The target is C-factor from Pseudomonadota.

Target sequence: MIRNLFGAALAFATLAASSTASGLEAGKPTVLVTGASRGIGLEYVRQIAARGWNVIATARKPAEASELQQLARTHPGVVVEPLDVLDFAAIDALANRYRDQPIDILLLNAAVTPSYPSAFKPLAGVDFDIARQSLLVNAIGPLKMCQAFMGQVAASTKKQIVVLSSKGGSFAESPKMPMMYEYRGSKAALDMYMYTLAFETPKKGVTLVLLSPGQVNTVTDPKLRAIKRPGVIEAPESVTKMLGIIDSLTPADNGKFLSYEDRSEIPW

Starting nanobody, numbered sequentially along the chain: EVQLVESGGGQVETGGSLRLSCQASGSVFDLFNYAWFRQRPGKEREFVATILKEGNETTYGSSVKGRFTISRDNAKSTVYLQMNSLKPEDTAVYYCYAFTFLVGSWGQGTQVTVSS

Structure prediction before any mutation:
């Protein structure tokens, strides 16, 4: 009993540290979600936290992410981390802080969305600052995240990388119109990066998939948000369906691009 | 959901003009961008023109620029395609398309035939 008191004191210190260095609960699945301050990302945190799982939720400006911070206050396994996916040194620093933390699902959601009206303009109206930012945030940032966190994913039980893409990045499914150079180019680049990475992931036991979340209502103005638009869905429905697909993943799904709606493969 | 009905097609001689209409119903017209597409015999559906929801930003396919004009009348919930200086290669089924992002709705089309 006294010998176990020293072991118990060490165990208490270890358990306190493990509960802890980041607030994560030992023995629970851990999901890292990028772009978690609003929209699809916030809904992922909400539904994953409701399972009693750990969430490392990233936001560019955590202090301004009031709904995310409220989730963290009510769910001890939700930890909010500042991260801009354009800041590669910050990505490496975050991965180093979590170097001993298995990450069951690396869920890459952060994105720059199309900006009206420039997104709908032909070549002459392309905004090249937005085009550059879109490539960096939507394509290069996710690839850097995969590089930095691959060790933590491979060390986990679920060993999954889930990347949110879009039918806009599919040559077959994208609208046949001279528009959305910034967005469609960035998602096509993302698709090619993840297609390429999928040749490496099986050796690590990692399953990598891309998901299209459908056309999710991201309008924030309550009057405009209330106006129904055909084919537009709400974040809870999209996230529920995507989590159902994620729950069903096997290594045989590695490298697939799947629709949120029915798990059907989206052509490249 | 928006429902689109095209009209104004028909036969016209080379060099002539037609005006196509696309009546939108069952939805909030002002929230959509609109486009015209066409499908020439034996060809894939191709882009003709776009008008954004605010009505002052238009884009044209290179084969129709300078000859065709897209416009919209929000009071009538109608999109127009004025087609001038028509050529035999403009013979096609013309489709109206309504969209807000990547998802859109198609009309059933109207036939335009340009005779030599």
């Amino acid at each position: 009993m006294i010998r176990n008191l020293f072991g118990a004191a060490l165990a208490f210190a270890t358990l306190a540290a493990s509960s802890t260095a980041s607030g994560l609960e030992a023995g629970k699945p851990t999901v890292l979600v990028t772009g978690a301050s609003r929209g699809i990302g916030l809904e992922y945190v909400r539904q994953i936290a409701a399972r009693g799982w750990n969430v490392i939720a990233t936001a560019r400006k955590p202090a301004e992410a009031s709904e995310l911070q409220q989730l963290a206050r009510t769910h001890p396994g939700v930890v909010v981390e500042p991260l801009d996916v354009l800041d590669f040194a910050a990505i490496d620093a975050l991965a180093n802080r979590y170097r001993d933390q298995p990450i069951d699902i690396l869920l890459l959601n952060a994105a720059v969305t199309p900006s009206y009206p420039s997104a709908f303009k032909p070549l002459a109206g392309v905004d090249f600052d937005i085009a550059r930012q879109s490539l960096l945030v939507n394509a290069i940032g996710p690839l850097k995240m995969c590089q930095a966190f691959m060790g933590q994913v491979a060390a986990s039980t679920k060993k999954q990388i889930v990347v949110l893409s879009s039918k806009g990045g599919s040559f077959a499914e994208s609208p046949k119109m001279p528009m959305m150079y910034e967005y469609r180019g960035s998602k096509a680049a993302l698709d090619m990066y993840m297609y390429t990475l999928a040749f490496e992931t099986p050796k690590k036991g990692v399953t990598l998939v891309l998901l299209s979340p459908g056309q999710v209502n991201t309008v924030t103005d309550p009057k405009l948000r209330a106006i129904k638009r055909p084919g537009v869905i709400e974040a809870p429905e999209s996230v529920t369906k995507m989590l159902g697909i994620i729950d069903s993943l096997t290594p045989a799904d590695n490298g697939k691009f799947l629709s949120y709606e029915d798990r059907s493969e989206i052509p490249w | 959901e928006v429902q689109l009905v095209e009209s104004g097609g028909g036969q016209v001689e080379t060099g002539g003009s037609l005006r196509l209409s696309c009546q939108a119903s069952g939805s909030v017209f002002d929230l959509f961008n609109y486009a015209w597409f066409r499908q020439r015999p034996g060809k894939e559906r191709e882009f003709v023109a776009t008008i954004l929801k605010e009505g002052n930003e238009t884009t044209y396919g290179s084969s129709v620029k300078g000859r065709f004009t897209i416009s919209r009348d929000n009071a009538k919930s109608t999109v127009y395609l004025q087609m001038n200086s028509l050529k035999p290669e403009d013979t096609a089924v013309y489709y109206c398309y309504a969209f807000t992002f990547l998802v859109g709705s198609w009309g059933q089309g109207t036939q335009v035939t340009v005779s030599s």

All structures are computed rather than measured, and every effect on binding reflects how a structure prediction model rated the interface.

The first trial puts serine in place of Val103, a CDR3 residue that rests against the target's Gln215 and Gly231 and hydrogen-bonds to Gln215 through the backbone. Predicted affinity is essentially unchanged, and the starting design stays. Serine only grazes target Gln215, Pro230 and Val232, so valine's contacts seem dispensable.

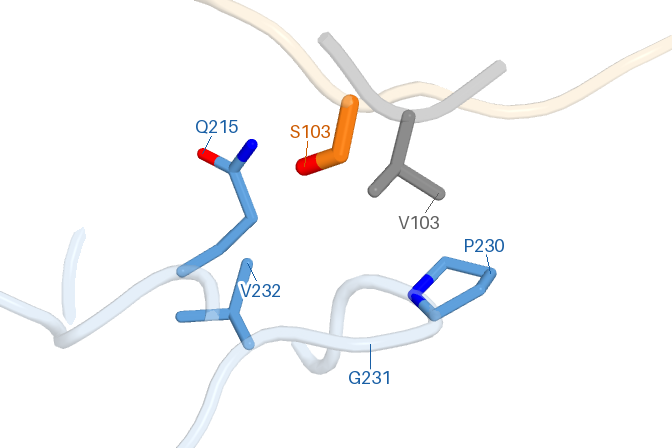
Serine in place of Val103 near target Gln215, Pro230, Gly231 and Val232, with the old side chain gray, the new one orange and the target blue. Each close-up shows one of several predicted models, with close polar atoms joined by dashes; the text goes by what most predictions agree on, which may be fewer bonds.

Next comes tyrosine in place of Glu57, a CDR2 residue in faint contact with target Lys121. The variant is predicted to bind more tightly and becomes the best design so far. Tyrosine lies against target Pro117 and Lys121, while the binder's Leu52 gains contact with target Tyr116 and its Lys53 gains a backbone hydrogen bond there. The ring probably suits the nonpolar surfaces of proline and the lysine stem better than a carboxylate does.

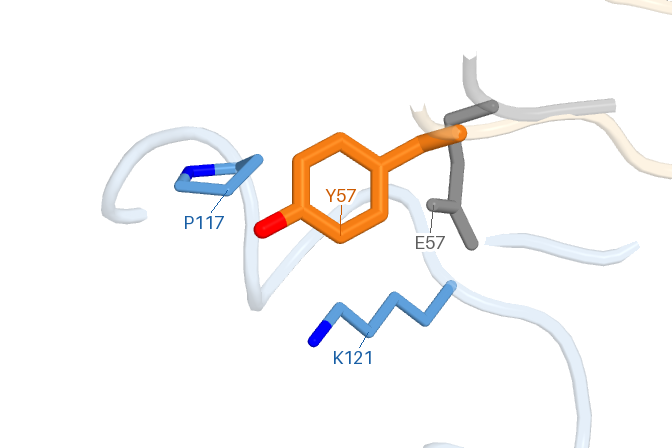
Tyrosine in place of Glu57, with target Pro117 and Lys121.

Two CDR3 swaps follow: lysine in place of Thr100, which touches target Arg229, and serine in place of Gly104, which has no consistent partner. Predicted affinity is far lower, and both are dropped. The binder can no longer be placed reliably. Lysine may repel the arginine, or the loop may need glycine's flexibility.

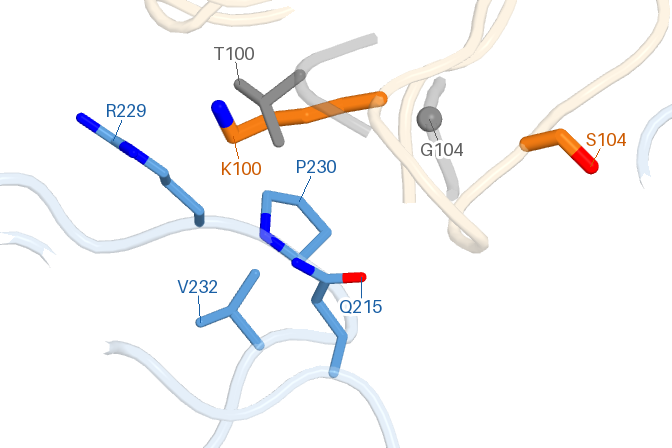
Lysine and serine in place of Thr100 and Gly104, with target Gln215, Arg229, Pro230 and Val232.

Phenylalanine then goes in place of Leu102, which sits in CDR3 against target Gly168, Pro175 and Met180 and makes a backbone hydrogen bond to Gln215. This is expected to be a weaker binder, so leucine stays. The ring keeps all those contacts and adds target Tyr183. The contacts do not explain the loss, though a rigid ring may crowd a space that leucine fits.

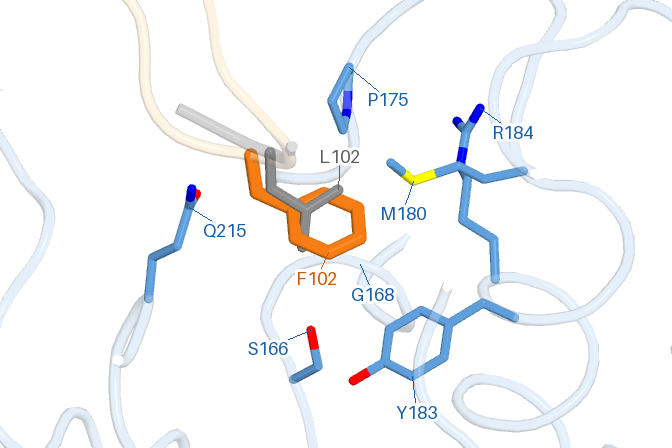
Phenylalanine in place of Leu102, with target residues including Gly168, Pro175, Met180 and Tyr183.

The next trial pairs isoleucine in place of Leu31, which meets target Leu224 from CDR1, with proline in place of Val103, beside target Gln215. The pair is predicted to impair binding severely and is discarded. Isoleucine keeps Leu224 and adds target Ile227, while proline still touches Gln215 but loses the backbone hydrogen bond. The binder's Lys53 also loses its bond to target Tyr116, and Tyr57 and Phe101 each lose a contact. Proline distorting CDR3 is a plausible but unisolated cause.

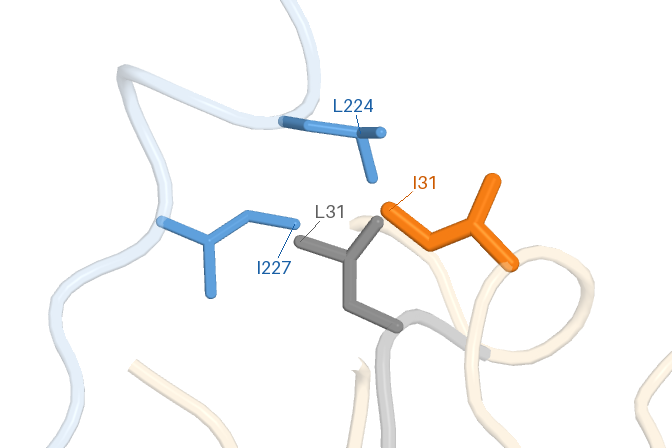
Isoleucine in place of Leu31, with target Leu224 and Ile227.

Threonine in place of Val103 puts a polar group of similar shape next to target Gln215. The score is about level, and valine remains. Threonine also hydrogen-bonds to Gln215, and the position appears to accept small polar and nonpolar side chains alike.

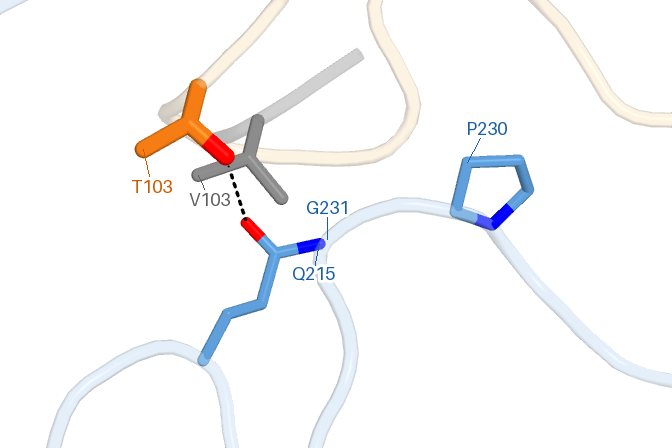
Threonine in place of Val103, with target Gln215, Pro230 and Gly231.

Glutamate goes in place of Phe99, whose CDR3 ring lies against target Phe120, Met177 and Met179. The design is predicted to bind far more weakly and is set aside. No dependable binding arrangement emerges, probably because a charge that needs water replaces the ring in a hydrophobic cluster.

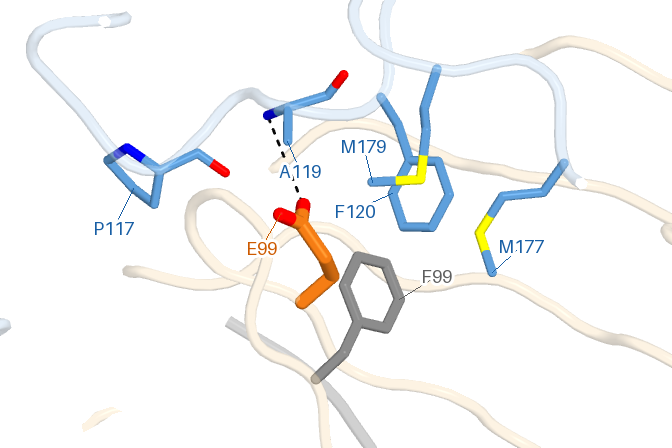
Glutamate in place of Phe99, with target residues including Phe120, Met177 and Met179.

Another trial tries tryptophan in place of Thr100, the neighbor of target Arg229. Predicted binding hardly moves, so threonine stays. The indole reaches target Gln215, Arg229 and Val232, while the binder's Val103 loses its backbone hydrogen bond to Gln215. Gain and loss may cancel, and there seems to be room for bulk here.

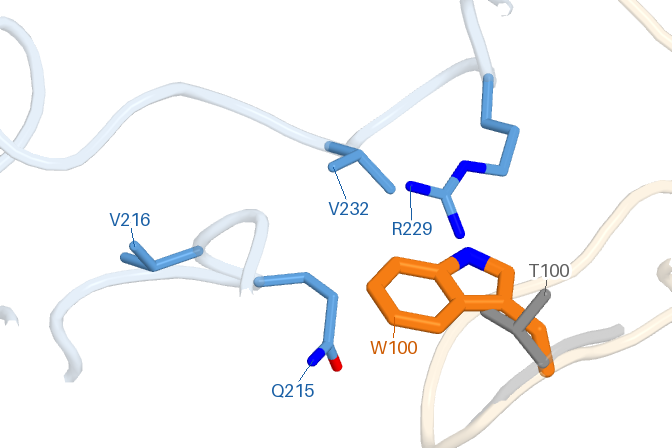
Tryptophan in place of Thr100, with target Gln215, Val216, Arg229 and Val232.

Proline in place of Tyr57, which covers target Pro117 and Lys121, is combined with tryptophan in place of Leu102, which contacts target Gly168, Pro175, Met180 and Gln215. The result is far inferior by the score, and neither swap is kept. Proline holds no lasting contact, while tryptophan keeps leucine's partners and adds target Tyr183 and Arg184. The binder's Phe32 leaves target Arg229, and Val103 loses its bond to Gln215. Both swaps are suspect, since one removes a helpful ring and the other adds bulk where phenylalanine fared poorly.

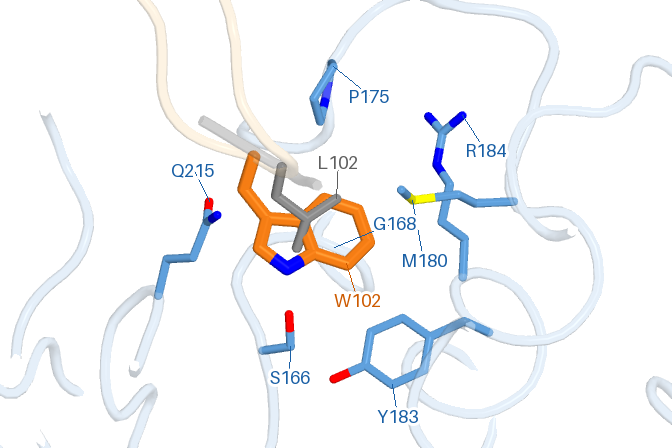
Tryptophan in place of Leu102, with target residues including Met180, Tyr183 and Arg184.

The following trial has glutamate in place of Asn33, which brushes target Tyr116 and Phe120 from CDR1, and tyrosine in place of Phe101, which meets target Pro114, Met180 and Gln215 from CDR3. Predicted affinity is lower, and both are dropped. Glutamate presses against the two target rings, and tyrosine trades Gln215 for Phe120. Either the new charge or the new hydroxyl could be unwelcome in these largely nonpolar surroundings.

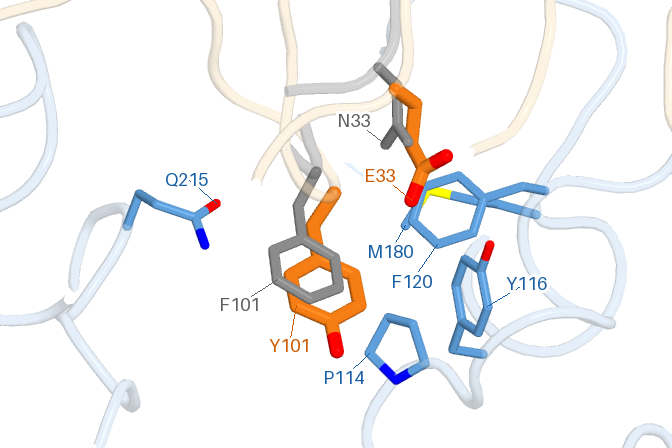
Tyrosine in place of Phe101 and glutamate in place of Asn33, with target Pro114, Tyr116, Phe120, Met180 and Gln215.

Tyrosine in place of Thr50, a CDR2 residue just within reach of target Met177, comes with isoleucine in place of Val103, beside target Gln215. Together they are predicted to improve binding, and both enter the best design so far. Tyrosine rests on target Pro178 and hydrogen-bonds to the backbones of Phe120 and Pro178, while isoleucine keeps valine's contacts and adds target Gly231. Tyrosine may span a gap that threonine cannot, but neither swap is tested alone.

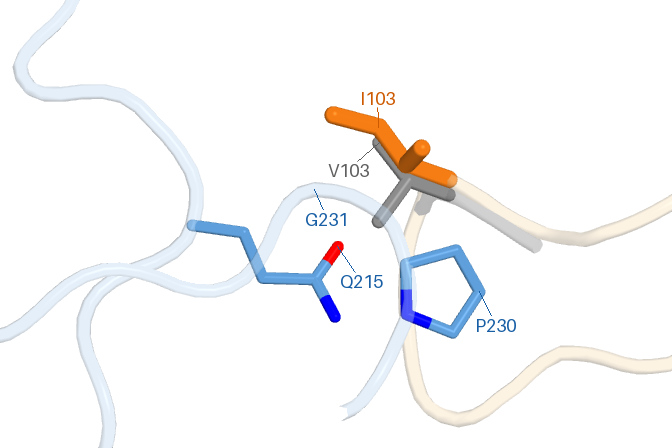
Isoleucine in place of Val103, with target Gln215, Pro230 and Gly231.

Isoleucine then goes in place of Glu54, which lies against target Tyr116 in CDR2. The expected binding strength is much the same, and glutamate is retained. Isoleucine touches target Tyr116 and Pro117, and the binder's Asn33 gains a hydrogen bond to Tyr116. The position seems to need neither its charge nor extra nonpolar surface.

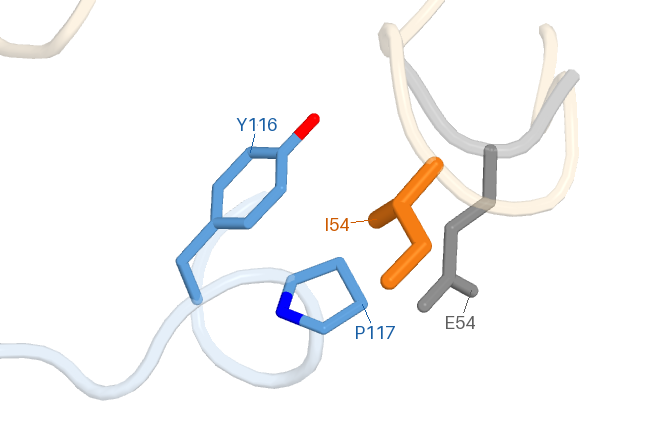
Isoleucine in place of Glu54, with target Tyr116 and Pro117.

Serine in place of Thr59 removes a methyl group from the CDR2 residue resting on target Pro122. This variant is predicted to bind more weakly, so threonine stays. Serine only skims target Pro122 and Pro178, suggesting that the methyl supplies useful contact with the proline ring.

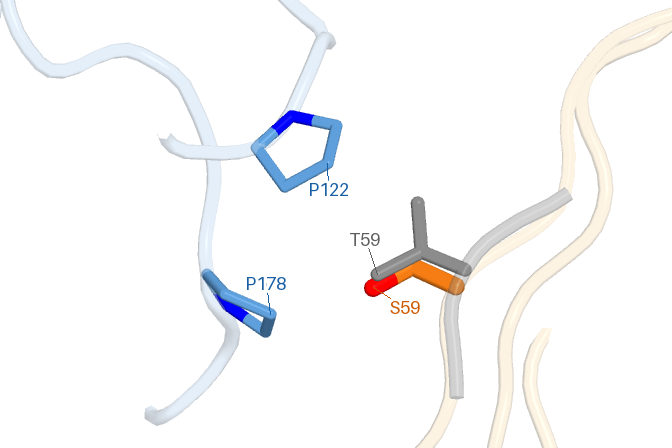
Serine in place of Thr59, with target Pro122 and Pro178.

Next are alanine in place of Thr100, which now hydrogen-bonds to target Gln215, and phenylalanine in place of Gly104, in slight contact with target Pro230. A much weaker binder is expected, and the pair is discarded. The binder shifts, leaving alanine only marginally against target Phe120 and phenylalanine against Gln215. Its Leu52 and Phe101 find new partners, but Phe32 leaves target Arg229 and Lys53 leaves Tyr116. Both trials that replace Gly104 fare badly, hinting that the loop needs glycine, though both also change Thr100.

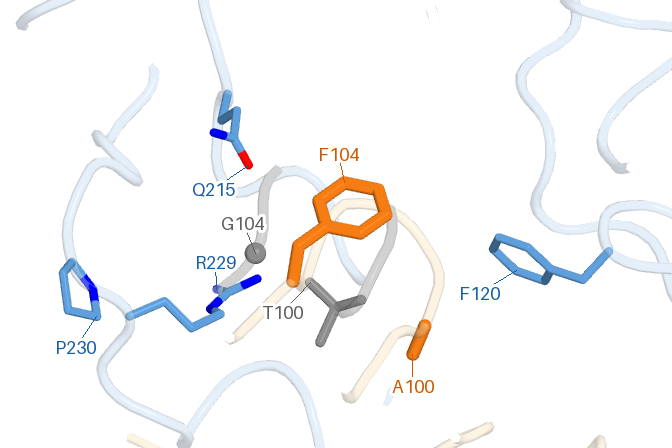
Alanine and phenylalanine in place of Thr100 and Gly104, with target Phe120, Gln215, Arg229 and Pro230.

Leucine goes in place of Lys53, which leans on target Tyr116 and forms a backbone hydrogen bond with it. The swap is predicted to impair binding and is not kept. Leucine finds no stable partner, and the binder's Glu54 also loses Tyr116, although Phe101 gains it. Lysine's long, unbranched chain may help seat CDR2 against that ring.

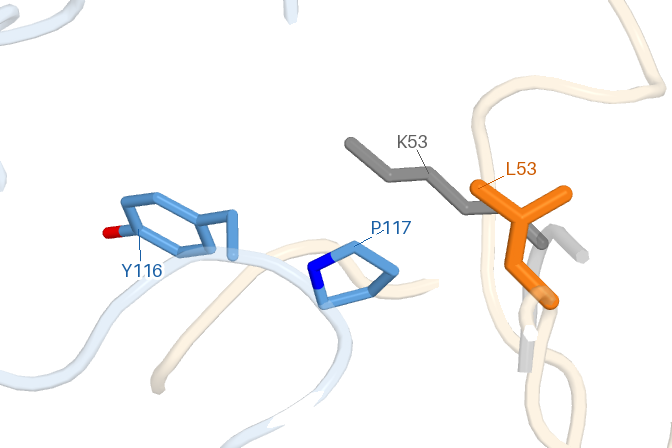
Leucine in place of Lys53, with target Tyr116 and Pro117.

Serine in place of Asn33, at the fringe of target Tyr116 and Phe120, is tried with asparagine in place of Ser105, which touches target Pro230 from CDR3. Predicted affinity holds about steady, and neither is adopted. Serine hydrogen-bonds to Tyr116, and asparagine keeps Pro230. The binder's Tyr50 gains target Met179, and Phe101 takes over the Phe120 contact from Phe99, apparently an even exchange.

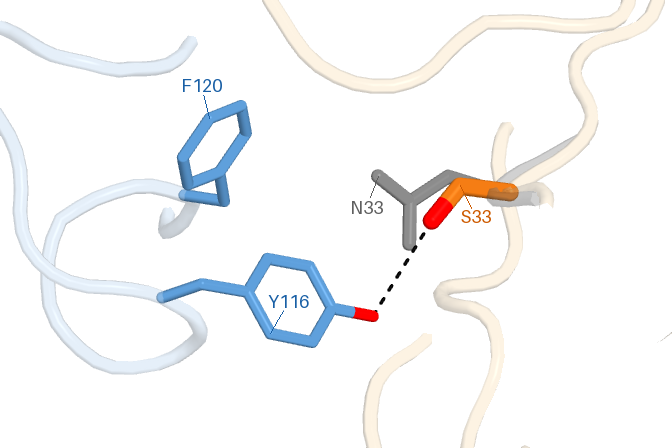
Serine in place of Asn33, with target Tyr116 and Phe120.

The best design overall carries tyrosine in place of Thr50 and Glu57 and isoleucine in place of Val103. It is predicted to bind far more tightly than the start, with moderate confidence in the modelled interface.

Final sequence: EVQLVESGGGQVETGGSLRLSCQASGSVFDLFNYAWFRQRPGKEREFVAYILKEGNYTTYGSSVKGRFTISRDNAKSTVYLQMNSLKPEDTAVYYCYAFTFLIGSWGQGTQVTVSS

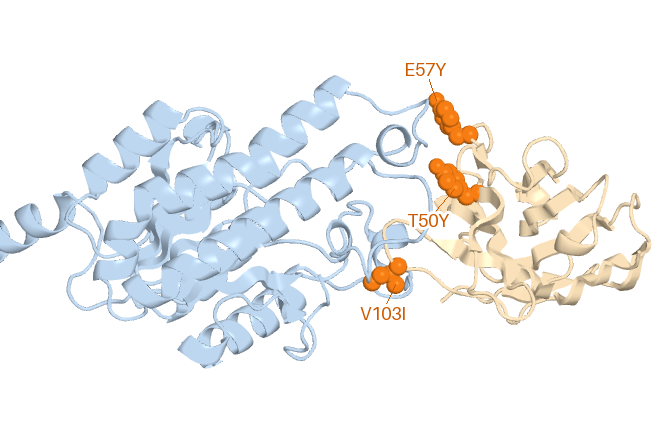
The final complex, with the target pale blue, the binder pale orange and the side chains that differ from the start as orange spheres.

The predictions favor a hydrophobic CDR3 core, with the binder's Phe99 against target Phe120, Met177 and Met179, Phe101 against Pro114, Met180 and Tyr183, and Leu102 against Gly168, Pro175 and Met180. In CDR2 they favor Tyr57 beside target Lys121, Lys53 on Tyr116, Thr59 on Pro122 and probably Tyr50 bonding to the target backbone. The framework's Phe37 and Phe47 cover target Met177, but are untested.

Binder positions 54, 100 and 103 accept some substitutions with little predicted effect, and added contacts alone do not raise predicted affinity. The predictions argue against an acidic residue at 99, an aromatic ring at 102, leucine at 53 and trimming 59 to serine. On the less certain evidence of paired swaps, they also discourage proline at 57 or 103 and replacing Gly104.